Our target was a protein from the Parcubacteria group that contains a pyridoxamine 5'-phosphate oxidase N-terminal domain. Its site combined strands bearing threonine, histidine and tryptophan with helices bearing aromatic rings and lysines.

Here is the target sequence, which may be just one domain: MNPKILAFLEKERVCVLSGIIPKGGSHSSTVHYSHGVNPLRFFFQTWDESMKVEALQKGTDKRASVVVGFSEQDNLTLQMRGALRVVSSPEELEAVYKIHFKKHPFAEKYKNEHTVVIEFTPTWWRYTDFNTTPETIIDME

And here is the starting minibinder, 77 residues long: NYYVGMTWEELEEMLSYLSFGNASLVKEYMEMLRKAEGDKEKFKEALKEIFEDLAKRFPEHAKQYMAFLKKLLEAMD

Predicted structure:
């Protein structure tokens, strides 16, 4: 993965996560993220009563999108499409929490018995750097 | 801060996390907490006001905000 994009992902702390709600339509929210590489994946700490978790547990539509950025300060954005799943294996959870709490130390204190971890796996993404004219675009290979 | 078992730096990190990095809001909230230093009941009231403001600004997170506030207030008792 391009080092520019990895540096961007390490610098940014929040994203917009959009998913499909059970009755149809989409719902978007600002969430804290962490990420893994090889493959690229995104992790979110949420709670079991959230609409996102209810939709995934009912198992109908796992499609999602994620946008990291854009701020007028940086003019950088990463747009992604992919799928969500609930991370339930204790071994996977331990590995994800190690990554997630390194980036977001407070998330460990915030965690409780209602906490659920969601993983997003992109199947398409586009990175855009608007600081050049024309803008620089890096697509998923 | 010995009321909640968190340093002032940890409280600032908490507020930054809960407000998605809104520096102006964190500064305002930290001022409210510092003004209540040395007065446990004023500190509790400041926490309640802060978390109610967070829930108003980020209504999707309101249930989790209020659950954590309850945990903080119980730790003070």

Every structure and outcome that follows was computed, so treat each as a plausible prediction that nobody has measured.

At the start, the binder's Met14, Tyr17 and Leu18 in helix 1, along with Phe68 in helix 4, gathered around the target's Phe106, and all but Met14 also met its Tyr110. The binder's Phe20 lay across target Thr30, Val31 and His32, its Gln64 rested against target Trp47, and its Glu60 formed a salt bridge with target Lys52.

## Step 1: Q64E

Taken alone, the Q64E variant was predicted to bind about as tightly as the starting design. In helix 4, the similarly sized glutamate still leaned on the target's Trp47 and also reached Tyr110, while the binder's Ala67 met Trp47 too. These additions brought no clear benefit, so Gln64 stayed.

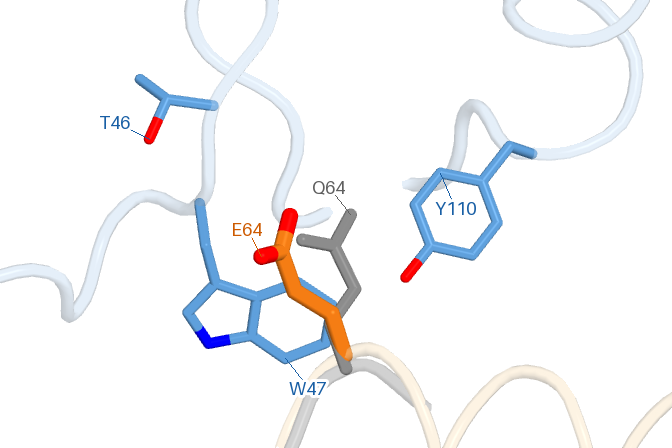
Q64E is shown with the old side chain in gray, the new one in orange, and the target's Thr46, Trp47 and Tyr110 in blue. Here and below, any dashes link polar atoms that lie close in one sampled model; only those that persist from model to model count as bonds in the text.

## Step 2: E13R

With the starting design still the baseline, E13R lowered predicted affinity. Glu13, in helix 1, had only grazed the target's Pro105 and Phe106, and arginine found no lasting partner. The charge reversal may have mattered, but such faint contacts did not explain the loss. The swap was dropped.

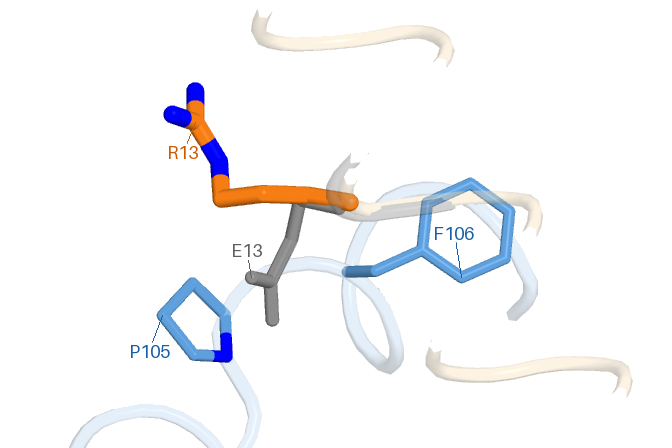
E13R is shown beside the target's Pro105 and Phe106.

## Step 3: H61Y

Adding H61Y to the binder was expected to make binding tighter. Histidine at this loop position had merely brushed the target's Trp47, whereas tyrosine made a hydrogen bond to the backbone of target Thr30. Its longer reach probably brought a hydroxyl within range of that strand. This became the best design so far.

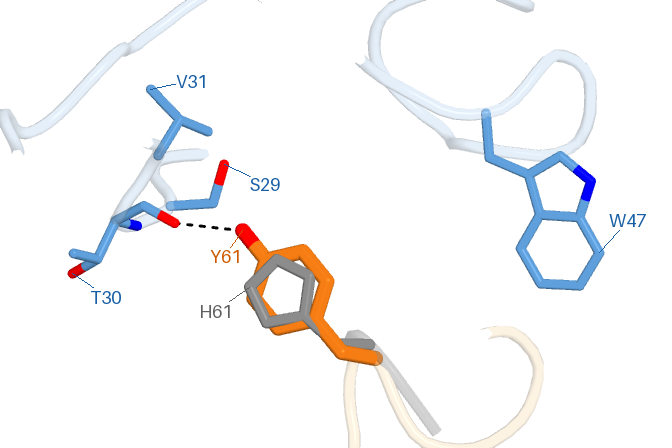
H61Y appears with the target's Ser29, Thr30, Val31 and Trp47.

## Step 4: V4T

As a result of V4T, modelled affinity was neither gained nor lost. Neither side chain at this loop position engaged the target. Elsewhere, the binder's Glu13 settled against target Phe106, to no evident advantage, and Val4 remained.

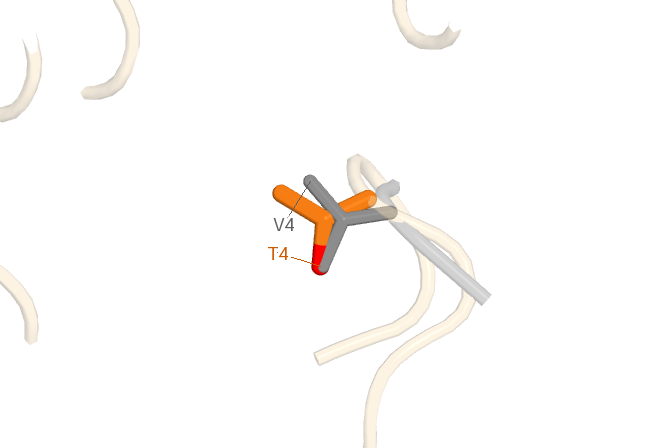
V4T is shown with no target residue close enough to draw.

## Step 5: Y61K

What Y61K did to predicted binding was weaken it. The loop's hydrogen bond to the target's Thr30 dwindled to a glancing touch, and the binder's neighbouring Glu60 lost both its hydrogen bond to target His27 and its salt bridge to Lys52. A flexible lysine may have supported this loop less well than the rigid ring. Tyr61 was retained.

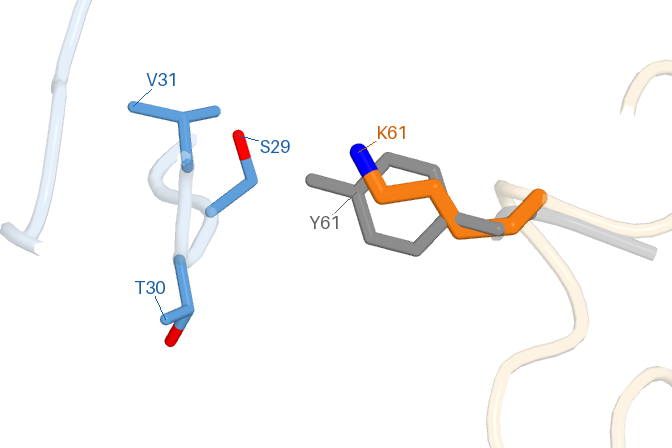
Y61K is shown near the target's Ser29, Thr30 and Val31.

## Step 6: L18I

On its own, the L18I variant was predicted to bind far less tightly than the best design so far. From helix 1, leucine had touched both Phe106 and Tyr110 on the target. Isoleucine kept only Tyr110, which the binder's Gln64 now also met. The two side chains are similarly greasy, so shape was the likely cause: isoleucine branches closer to the backbone. Leu18 stayed.

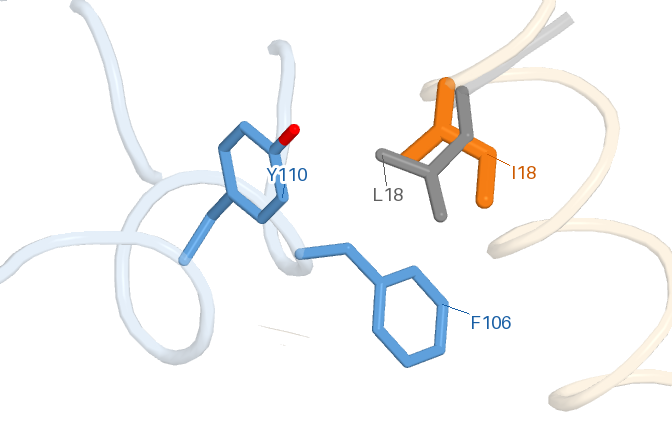
L18I appears beside the target's Phe106 and Tyr110.

## Step 7: S16D

Against the best design so far, S16D raised computed affinity. Ser16, in helix 1, had no stable partner on the target, while aspartate came just within reach of the target's Arg13. Attraction between opposite charges was a plausible reason, although no steady salt bridge appeared. Asp16 was carried forward alongside Tyr61.

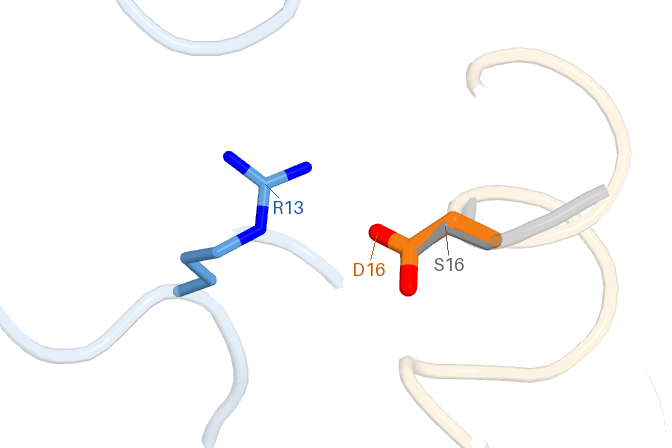
S16D is shown with the target's Arg13.

## Step 8: V4T

Adding V4T, now to the binder carrying Asp16, was expected to make binding no different. Threonine resembles valine with a hydroxyl replacing a methyl, and again neither held on to the target from this loop. The swap was left behind.

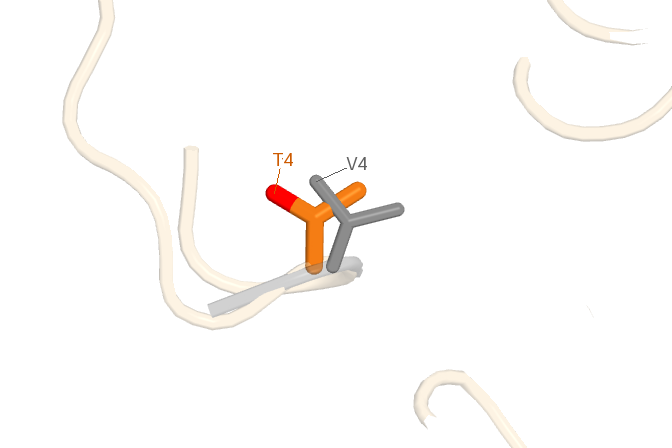
V4T appears without any target residue in drawing range.

## Step 9: K35A

With K35A, predicted affinity neither rose nor fell appreciably. This helix 2 position lay outside the interface before and after, which probably explained why removing a long, charged side chain mattered so little. Lys35 was kept.

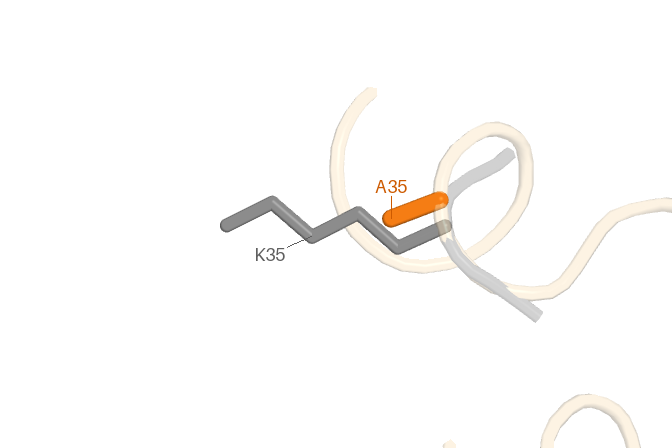
K35A is shown with no target residue near enough to include.

## Step 10: F20T

What F20T did to modelled binding was weaken it greatly. From its loop, phenylalanine had covered the target's Val14, Thr30 and His32. Threonine reached only Thr30, though it formed a hydrogen bond there. The binder's Asp16 gained a hydrogen bond to target His32, but its Tyr17 lost a backbone hydrogen bond to that residue, and its Glu60 lost the salt bridge to target Lys52. The new polar contacts apparently could not replace a broad ring lying over the strands, so Phe20 remained.

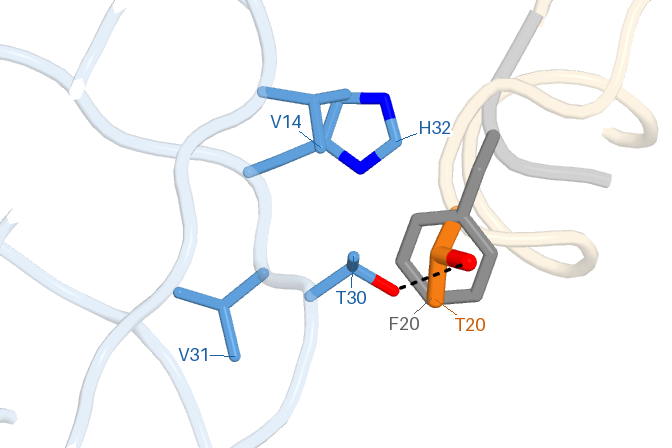
F20T appears with the target's Val14, Thr30, Val31 and His32.

## Step 11: F43M

By itself, the F43M variant was predicted to bind about as tightly as the best design so far. One hydrophobic residue replaced another in helix 3, and neither made lasting contact with the target. The swap was not adopted.

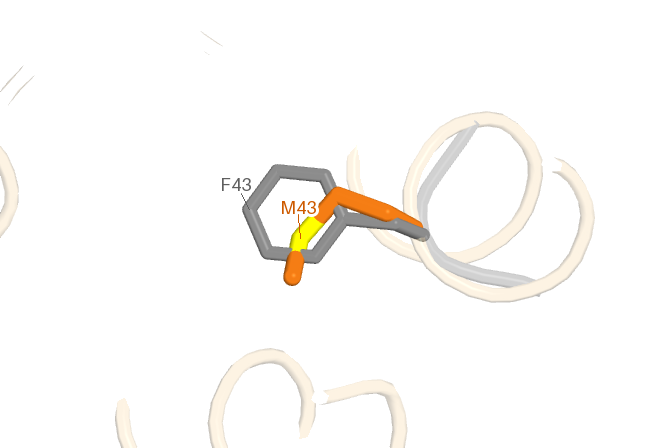
F43M is shown with no target residue close enough to appear.

## Step 12: Y3E

Relative to the best design so far, Y3E kept computed affinity near baseline. Trading a ring for an acid is a big chemical change, but this loop position engaged the target in neither form. Tyr3 stayed.

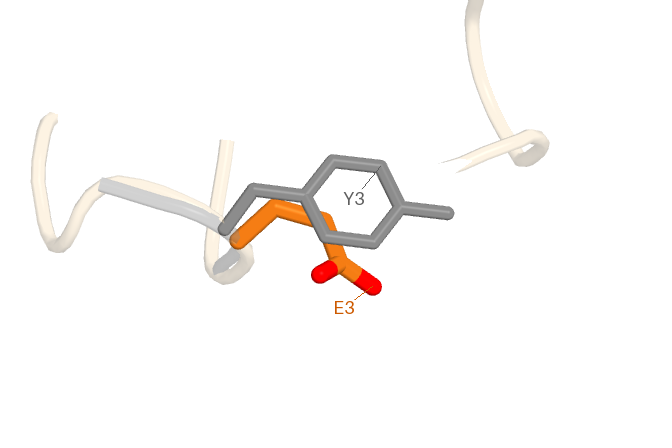
Y3E appears with no target residue near enough to draw.

## Step 13: L18K

Putting L18K into the binder was expected to make binding much weaker. Lysine, in helix 1, lay against the target's Tyr110 and hydrogen-bonded to it, but gave up Phe106. The binder's Ala67 also left target Trp47, and its Lys71 lost a hydrogen bond to the backbone of target Lys109. As with isoleucine, the result suggested that this position needed to meet both aromatic rings. Leu18 was retained.

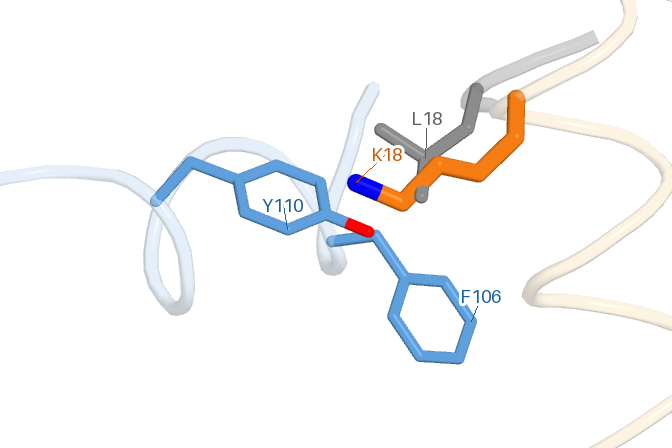
L18K is shown beside the target's Phe106 and Tyr110.

## Step 14: M14W

As a result of M14W, a great deal of predicted affinity was lost. In helix 1, tryptophan kept methionine's contact with the target's Phe106 and added packing and a hydrogen bond with Tyr110. The binder's Glu13 reached Phe106 too. However, its Leu18 and Phe68 both came away from Phe106, and its Ala67 from target Trp47. The bulky indole probably crowded out its neighbours, and Met14 stayed.

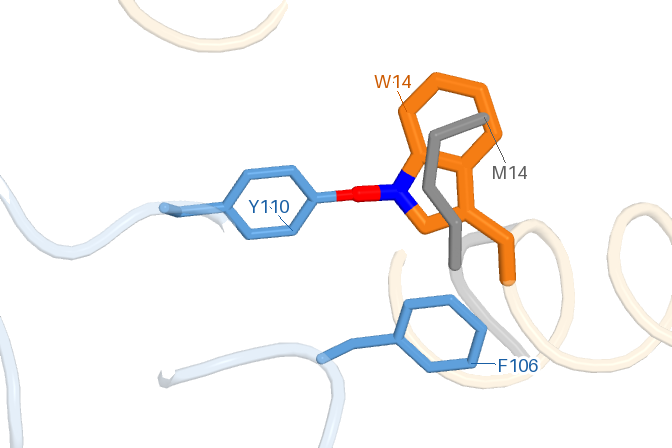
M14W appears with the target's Phe106 and Tyr110.

## Step 15: Y17H

The modelled effect of Y17H was to weaken binding. Histidine preserved this helix 1 residue's backbone hydrogen bond to the target's His32 and still nestled against His32, His104 and Phe106. It no longer reached target Ala107 or Tyr110, presumably because the smaller ring could not span the whole patch. Tyr17 remained.

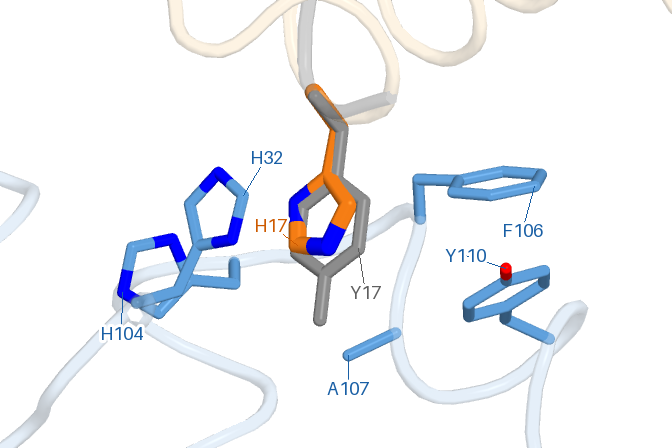
Y17H is shown among the target's His32, His104, Phe106, Ala107 and Tyr110.

## Step 16: F68K

Taken alone, the F68K variant was predicted to bind far less tightly than the best design so far. From helix 4, phenylalanine had met the target's Phe106 and Tyr110, whereas lysine kept only Tyr110. Although the binder's Glu13 gained contact with Phe106, its Leu18 lost that ring, its Ala67 lost target Trp47, and its Lys71 lost the bond to target Lys109. A charge in this hydrophobic cluster seemed to unsettle the wider interface, and the swap was dropped.

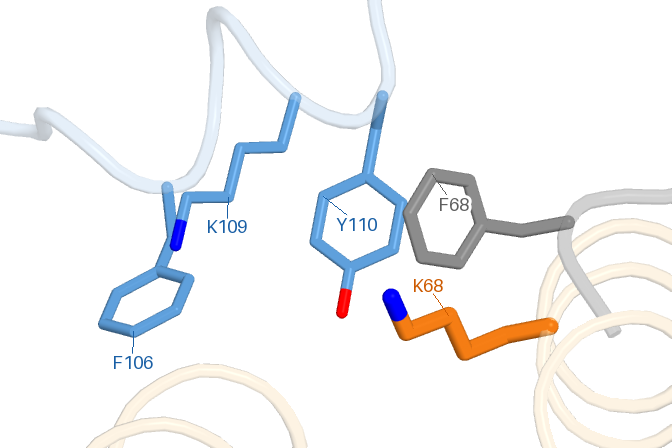
F68K appears with the target's Phe106, Lys109 and Tyr110.

## The final design

The best design overall carried H61Y and S16D. It was predicted to bind far better than the start, and its interface was modelled with confidence.

Here is its sequence: NYYVGMTWEELEEMLDYLSFGNASLVKEYMEMLRKAEGDKEKFKEALKEIFEDLAKRFPEYAKQYMAFLKKLLEAMD

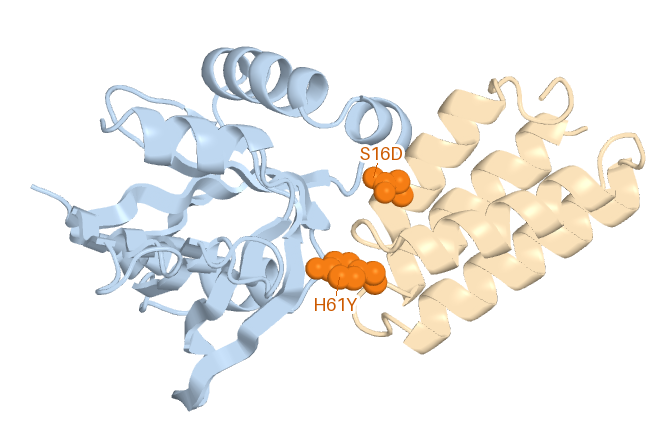
The whole final complex is shown with the target in pale blue, the binder in pale orange, and the side chains changed by H61Y and S16D as orange spheres.

So what did this target want? The predictions favored a closely fitted hydrophobic cluster around its Phe106 and Tyr110, with the binder supplying a flexible Met14, a long aromatic Tyr17, a suitably branched Leu18 and a nonpolar ring at Phe68. Over the target's strands, they favored the binder's broad Phe20 and a Tyr61 able to reach the backbone of target Thr30.

Around that core, the favored design matched charges: binder Asp16 near target Arg13, binder Glu60 with target Lys52, and binder Lys63 with target Glu49. Its Gln64 and Ala67 rested on target Trp47, and its Lys71 bonded to the backbone of target Lys109.

The predictions argued against lysine at binder positions 18, 61 or 68, arginine at 13, tryptophan at 14, isoleucine at 18, and the smaller residues tried at 17 and 20. Swaps away from the interface made little difference, and new hydrogen bonds did not make up for lost hydrophobic packing.